Engineer: How does a small protein grip a surface of exposed hydrophobic side chains and strand backbone, with polar groups around the edges? The target is phage baseplate assembly protein V from Pseudomonadota.

Target sequence: MSAAPFFGKYRGTVVNNIDPLQIGRIQAMVPDVAGLIPSSWAMPCVPVAGINMGVFTVPPIGAGVWMEFERGDPDYPIWVGGYWGSAAETPLLAHAVPPGL

Starting 81-residue minibinder: DDLDEEDPDIAVKLLFLEDGSVIVMILFKKTNRPAAVQIPDSNPDDIKVVKDYEKNTLDVYYIFDGQDYVAIIDLDKLENQ

Co-folded model of the target and the binder:
């Protein structure tokens, strides 16, 4: 077998965020890995997690996500953060004009 | 609604989620960039996907709550994300 591992971050787009295990997993399209074929369930990489403790967020359908793969193995994806594709996608309040202008 | 083999610019596939929602998955072939757009809970047999080559839009016809709708997806804007 000579398939190259997938190290580093890959751009993905969320296509399913209804994780039956309810642990924040998502499925994404990762074209550089598998074209239109949705990934397996990607584990969230959160800033902190413990029993009844941590950060729990689920990106919406169509959101950009950075994907990594455990030991480069495409069968074990992790979503590790989000990205915006343009300024139009960012929160409006990030660009708000201060009062009085 | 399989445009991926015939269209030189995009590949399109529908994904049906457990809550009944429908995901329009789009791959821009030249840039290998993905996009996904959600439409409301719709019967798969009622969904029709049509590309408007003049406007460069993907027009997704669906039925929701007994009424006909069209979701117009601007492919130029979507690709530039």
């Amino acid at each position: 077998m000579s398939a190259a591992p997938f190290f580093g971050k890959y751009r993905g787009t969320v296509v399913n965020n209804i994780d039956p295990l309810q642990i924040g997993r998502i499925q994404a399209m990762v074209p550089d890995v598998a074209g239109l074929i949705p990934s397996s369930w990607a584990m969230p990489c959160v800033p902190v997690a413990g029993i009844n403790m941590g950060v729990f967020t689920v990106p919406p359908i169509g959101a950009g996500v950075w994907m990594e793969f455990e030991r480069g193995d495409p069968d074990y994806p992790i979503w590790v953060g989000g990205y915006w594709g343009s300024a139009a996608e960012t929160p409006l309040l990030a660009h708000a004009v201060p009062p009085g202008l | 609604d399989d445009l991926d083999e015939e269209d030189p610019d995009i590949a399109v596939k529908l994904l049906f989620l457990e809550d009944g929602s429908v995901i329009v998955m789009i791959l821009f072939k030249k840039t290998n960039r993905p996009a996904a757009v959600q439409i409301p809970d719709s019967n798969p047999d009622d969904i029709k996907v049509v590309k408007d080559y003049e406007k460069n839009t993907l027009d997704v016809y669906y039925i929701f709550d007994g009424q006909d709708y069209v979701a117009i997806i601007d492919l130029d804007k979507l690709e530039n994300q």

Analyst: The binder lays three strands across it, covering the target's Val15, Met29, Pro31, Leu36 and Ile61. All structures and outcomes here are computed, not measured.

Engineer: Which way does predicted binding move with Ala36→Lys/Gln38→Glu in the binder?

Analyst: Sharply downward, by prediction. On the third strand, Ala36 grazes the target's Thr13, Val14, Val15, Met29, Ile61 and Gly62, while Gln38 rests against its Ile61. The mutant has no reliable docking, perhaps because both charges face largely nonpolar surroundings.

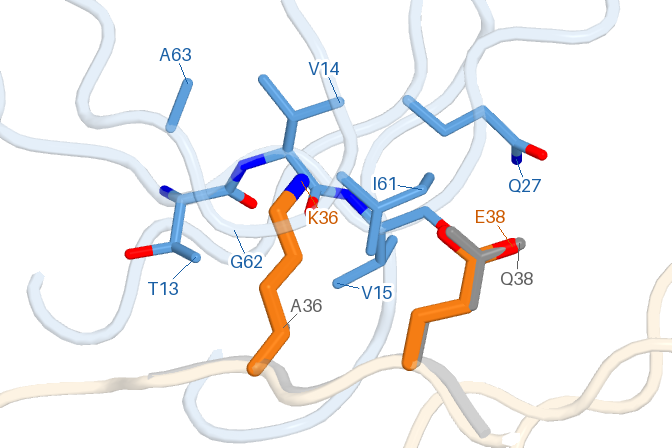
Ala36→Lys/Gln38→Glu overlaid on the earlier pose near target Val15 and Ile61, with old side chains gray, new ones orange and target residues blue. Only one of the repeated predictions is pictured each time, with dashes for its possible hydrogen bonds; the text counts only contacts that most of the models share.

Engineer: Is Ala36→Phe/Gln81→Asn better or worse?

Analyst: Much worse, most likely. No convincing complex forms. The ring may not fit where alanine sits, and shortening the terminal Gln81 could cost its hydrogen bond to target Ser86.

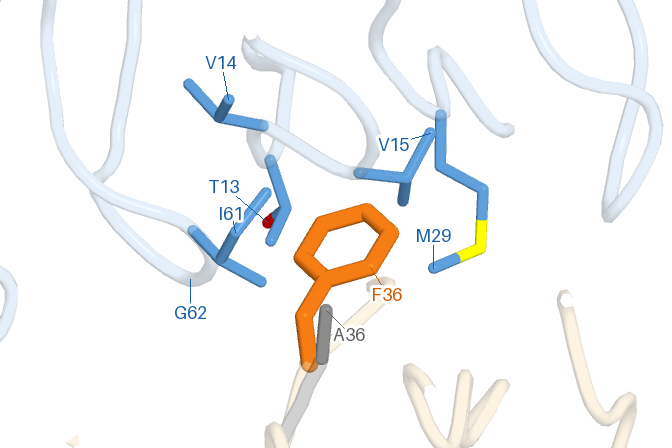
Ala36→Phe overlaid on the earlier pose near target Thr13, Val15 and Met29.

Engineer: Predict the affinity shift for Leu27→Phe/Arg33→Glu.

Analyst: Affinity likely drops steeply. Leu27, on the second strand, lies against target Pro31 and Leu36; Arg33 has no lasting contact. The mutant's placement is uncertain, and either the bulkier ring or the charge reversal could be responsible.

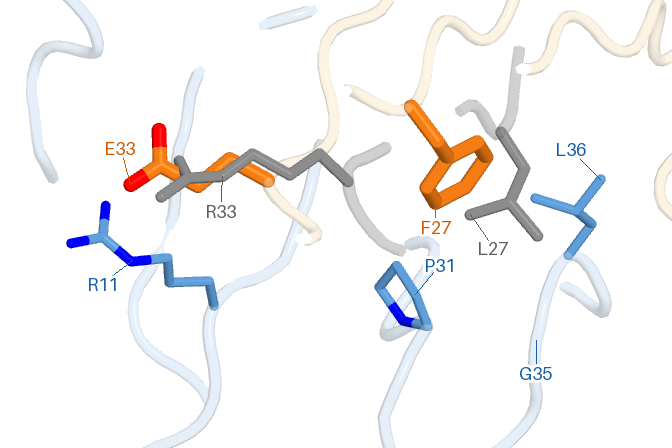
Leu27→Phe/Arg33→Glu near target Arg11, Pro31 and Leu36.

Engineer: How does binding shift, if at all, with Leu15→Lys/Asp19→Ser?

Analyst: It is predicted to shift downward. On the first strand, lysine keeps leucine's contact with target Val15 and adds target Asn16. But Ser19 gives up the loop's contact with target Ile18, and the binder's Leu17 loses that partner too, probably leaving it more exposed.

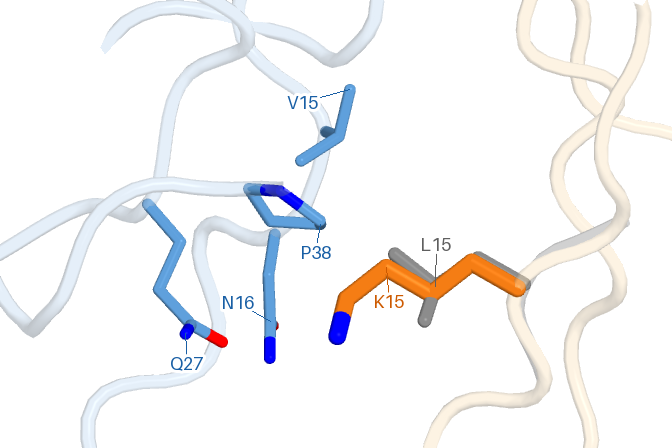
Leu15→Lys near target Val15 and Asn16.

Engineer: Is Leu15→Gln/Ile23→His an improvement or a regression?

Analyst: A large predicted regression, with no dependable pose. Both original residues cover target Val15, and Ile23 also meets target Ile61. Polar replacements would shed water there with few hydrogen bonds in return.

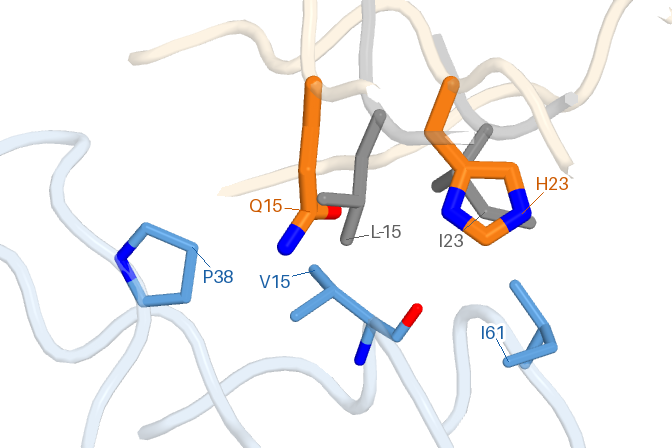
Leu15→Gln/Ile23→His near target Val15, Pro38 and Ile61.

Engineer: Which direction for Leu15→Tyr/Ala36→Tyr?

Analyst: Far downward in the prediction, and the docking is unresolved. Both positions face target Val15, where two large rings plausibly hold the strands apart.

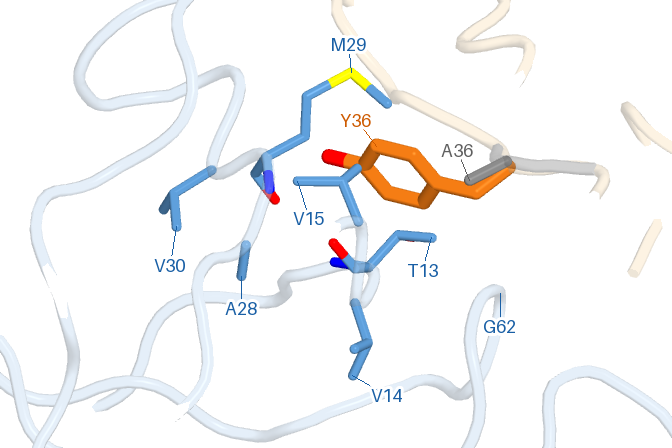
Ala36→Tyr overlaid on the earlier pose near target Val14, Val15 and Met29.

Engineer: Is Leu15→Glu/Ala36→Gly predicted to bind better or worse?

Analyst: Far worse, most likely, with no settled binding mode. Glutamate brings charge to target Val15, while glycine removes the methyl group facing the target and may loosen the strand.

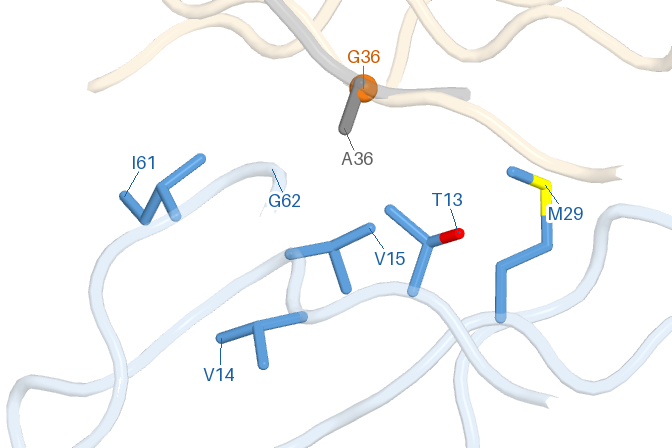
Ala36→Gly near target Thr13, Val15 and Gly62.

Engineer: Where does Leu15→Ala/Asp19→Ile take predicted affinity?

Analyst: Downward; it likely drops. Ile19 touches target Ile18 as aspartate does, but Ala15 falls short of target Val15, and the binder's Leu17 lets go of target Ile18. A greasier loop apparently cannot repay those losses.

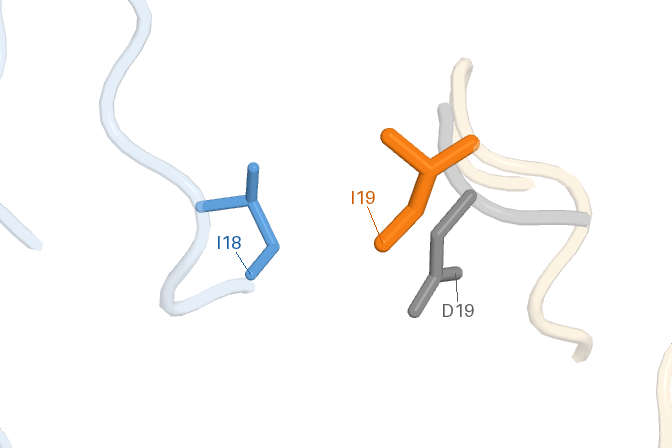
Asp19→Ile beside target Ile18.

Engineer: How does binding shift with Ala11→Gly/Pro34→Ala?

Analyst: It shifts upward in the model. Ala34 keeps proline's contacts with target Met29 and Pro31 and gains a backbone hydrogen bond to target Thr13, plausibly because alanine has the amide hydrogen that proline lacks. Gly11 only skims target Leu36, which Ala11 covers in the starting design, but the binder's Lys13 now leans against it. The credit cannot be split, and both substitutions enter the current lead.

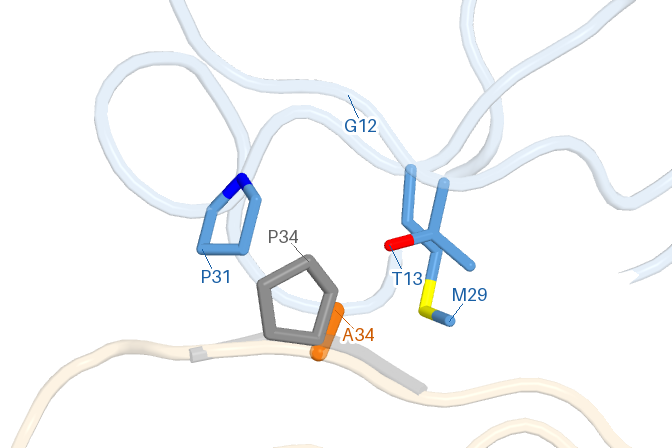
Pro34→Ala near target Thr13, Met29 and Pro31.

Engineer: Against that lead, is Lys13→Phe/Asp19→Glu an improvement or a regression?

Analyst: A large expected regression. Phe13 still meets target Leu36, and Glu19 still meets target Ile18. The binder's Leu15 gains target Pro38, while its Leu17 loses target Ile18. These modest changes do not explain so big a fall.

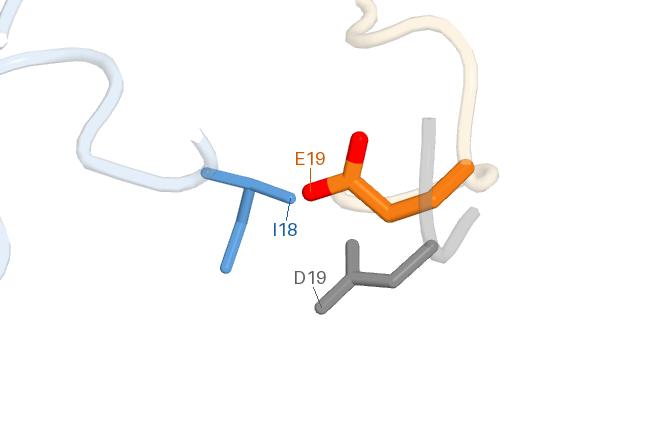
Asp19→Glu beside target Ile18.

Engineer: Which way does binding go with Ala36→Gly/Gln81→Arg?

Analyst: Steeply downward, as computed. Gln81 only brushes target Gly85 and Glu89 in the current lead; arginine lies against the first and forms a salt bridge with the second. However, Gly36 loses alanine's light touch on target Val14, Val15 and Ile61. Other contacts rearrange, with the binder's Leu17 leaving target Ile18 and its Met25 trading target Pro38 for Leu36. A peripheral salt bridge seemingly cannot offset a disturbed center.

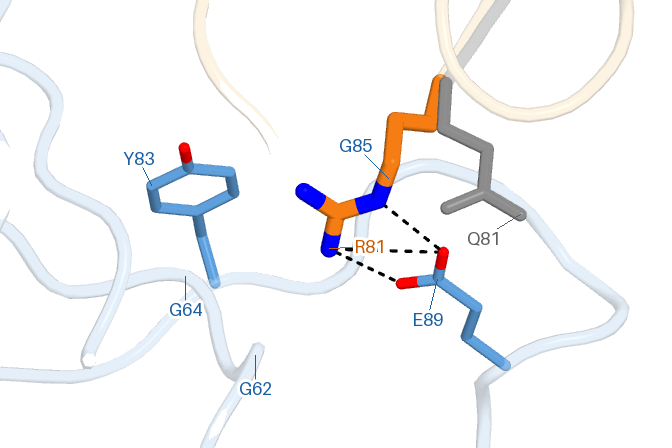
Gln81→Arg near target Gly85 and Glu89.

Engineer: Better or worse with Ile23→Val/Ala35→Gly?

Analyst: Better, most likely. Val23 keeps isoleucine's contacts with target Val15 and Ile61, and Gly35 grazes target Thr13 and Met29 as alanine does. The contacts reveal no cause, though less bulk may let the strands settle. Both substitutions join the current lead.

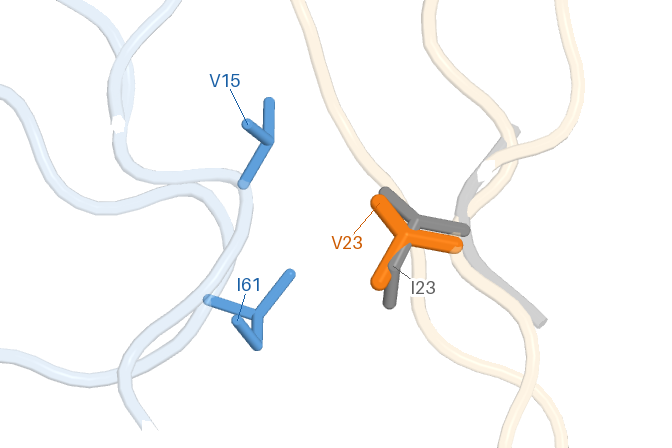
Ile23→Val near target Val15 and Ile61.

Engineer: Predict the shift for Leu15→Ile/Val23→Ala.

Analyst: Affinity likely falls. Ile15 moves from target Val15 to Pro38, and Ala23 keeps target Val15 but loses Ile61. The binder's Leu17 picks up target Ile61 and its Met25 picks up target Leu36, apparently without compensating. Alanine may be too short here.

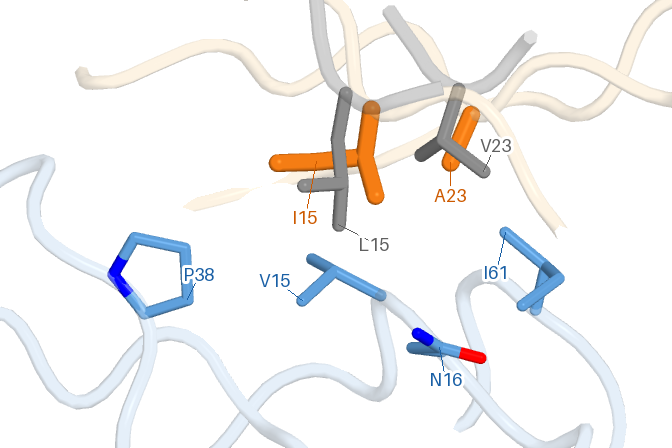
Leu15→Ile/Val23→Ala near target Val15, Pro38 and Ile61.

Engineer: How does binding respond to Val12→Ile/Val23→Trp?

Analyst: It is modelled to shift far downward, without a trustworthy pose. Val12 has only a glancing contact with target Leu36. My suspicion falls on tryptophan, probably too large for valine's place against target Val15 and Ile61.

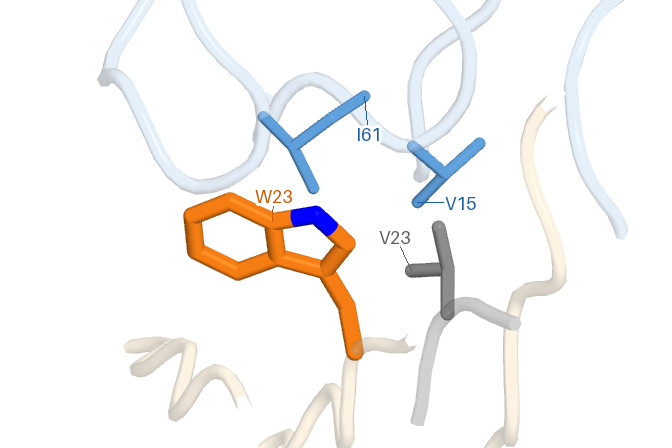
Val23→Trp near target Val15 and Ile61.

Engineer: Improvement or regression for Gly11→Leu/Ala34→Asn?

Analyst: A large predicted regression. Leu11 makes fuller contact with target Leu36, and Asn34 retains target Met29 and Pro31. Asn34 also hydrogen-bonds to target Thr13, but alanine's backbone bond is gone. That exchange or the added bulk could be the cost.

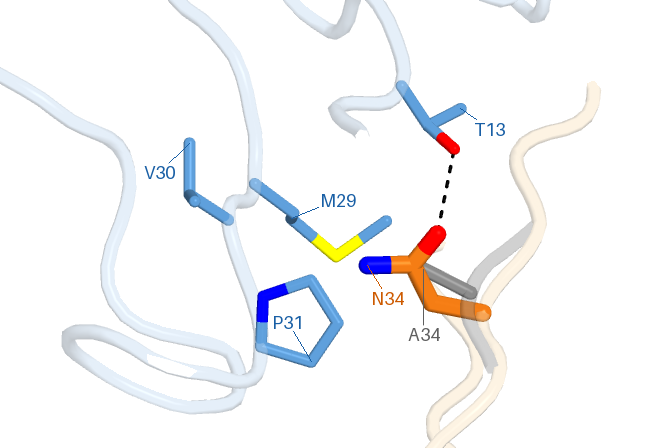
Ala34→Asn near target Thr13, Met29 and Pro31.

Engineer: Which direction for Met25→Phe/Ala36→Met?

Analyst: Strongly downward, by prediction, with no credible docking. Flexible Met25 fits among target Val15, Met29 and Pro38. A rigid ring there and a longer chain at 36 may overfill the center, although both are hydrophobic.

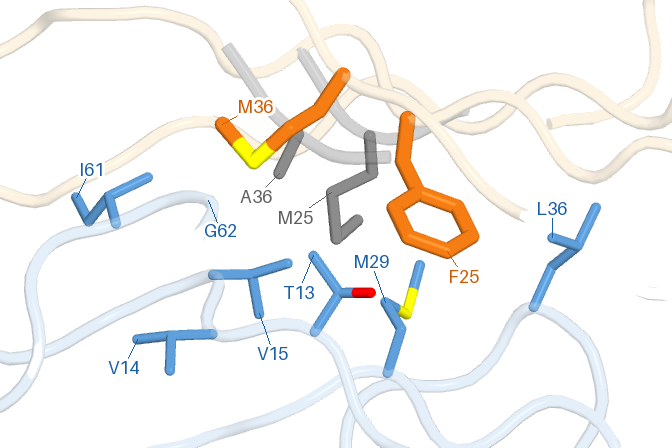
Met25→Phe/Ala36→Met near target Val15, Met29 and Ile61.

Engineer: Is Leu15→Ile/Ala36→Gln better or worse?

Analyst: Much worse, most likely; the complex is poorly defined. Leu15 and Ala36 both face target Val15. Since the earlier Ile15 mutant still docks, suspicion falls on glutamine, long and polar in a confined spot.

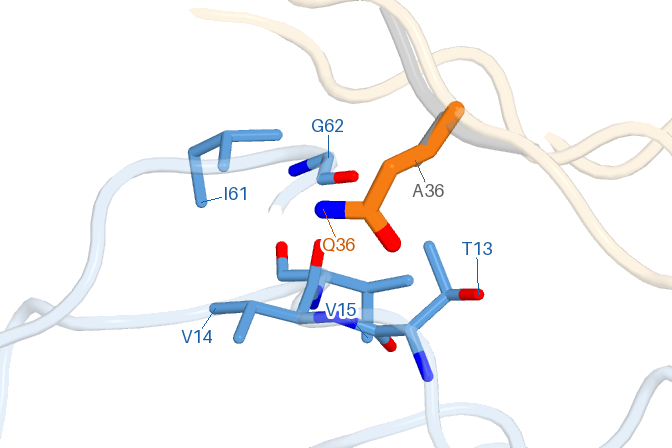
Ala36→Gln overlaid on the earlier pose near target Val14, Val15 and Ile61.

Engineer: What happens to predicted affinity with Ile26→Asp/Leu27→Phe?

Analyst: It likely plunges. Ile26 just brushes target Met29 and Leu36, and aspartate may destabilize its strand. Leu27 nestles against target Pro31, Gly35 and Leu36 in the current lead. Neither Phe27 mutant docks convincingly, which suggests a poor fit for the ring.

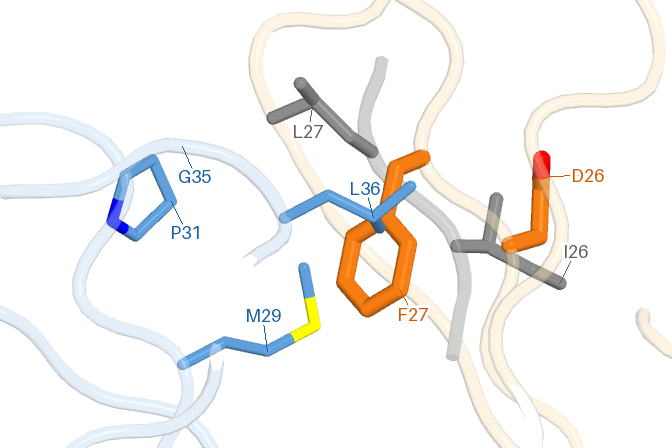
Ile26→Asp/Leu27→Phe overlaid on the earlier pose near target Met29, Pro31 and Leu36.

Engineer: How does binding shift with Gly35→Ala/Ala36→Leu?

Analyst: Far downward, the model suggests. Leu36 presses on target Thr13 and Val15, and the binder's Leu27 gains target Met29. But Ala35 makes no lasting contact, Ala34 loses its backbone bond to target Thr13, and Gln38 leaves target Ile61. Leucine seems to prop the third strand away.

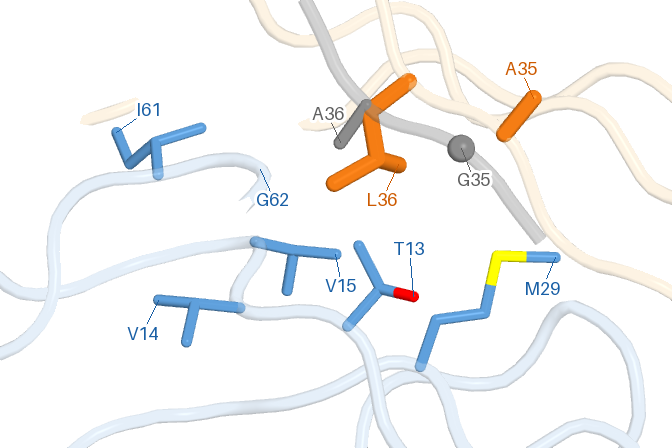
Gly35→Ala/Ala36→Leu near target Thr13, Val15 and Ile61.

Engineer: Which design comes out best overall?

Analyst: The one carrying Ala11→Gly/Ile23→Val/Pro34→Ala/Ala35→Gly. It is predicted to bind far better than the start, with a confidently modelled interface.

Final sequence: DDLDEEDPDIGVKLLFLEDGSVVVMILFKKTNRAGAVQIPDSNPDDIKVVKDYEKNTLDVYYIFDGQDYVAIIDLDKLENQ

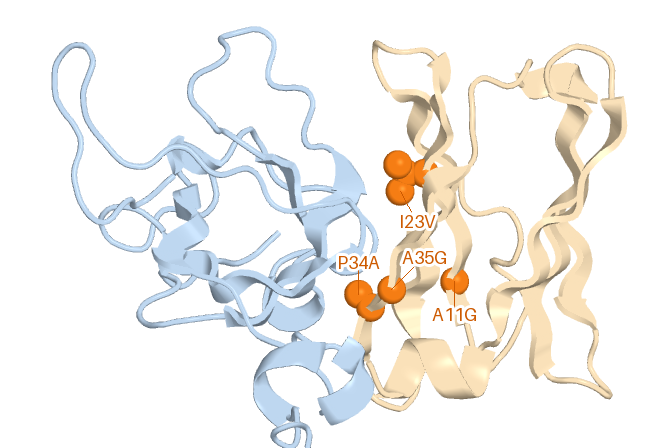
The final complex, with the target pale blue, the binder pale orange and side chains that differ from the start as orange spheres.

Engineer: So what does this target want from a binder?

Analyst: The predictions favor a close fit with modest side chains. The binder's Leu15, Val23 and Met25 cover target Val15, with Val23 and Gln38 meeting target Ile61 and Met25 reaching target Met29 and Pro38. Its Leu27 and Lys13 cover target Leu36, its Leu17 and Asp19 hold target Ile18, and its Asn32 hydrogen-bonds to target Asp32.

They also favor glycine at binder positions 11 and 35, alanine at 36, and a small residue at 34 whose backbone can bond to target Thr13. They disfavor aromatic rings at 15, 23, 25, 27 and 36, charged or polar groups over target Val15, and trimming 15 or 23 to alanine. Every mutant that alters Ala36 fares far worse in the predictions, whether the replacement is larger or smaller. Because the substitutions all come in pairs, each preference at a single position remains an inference.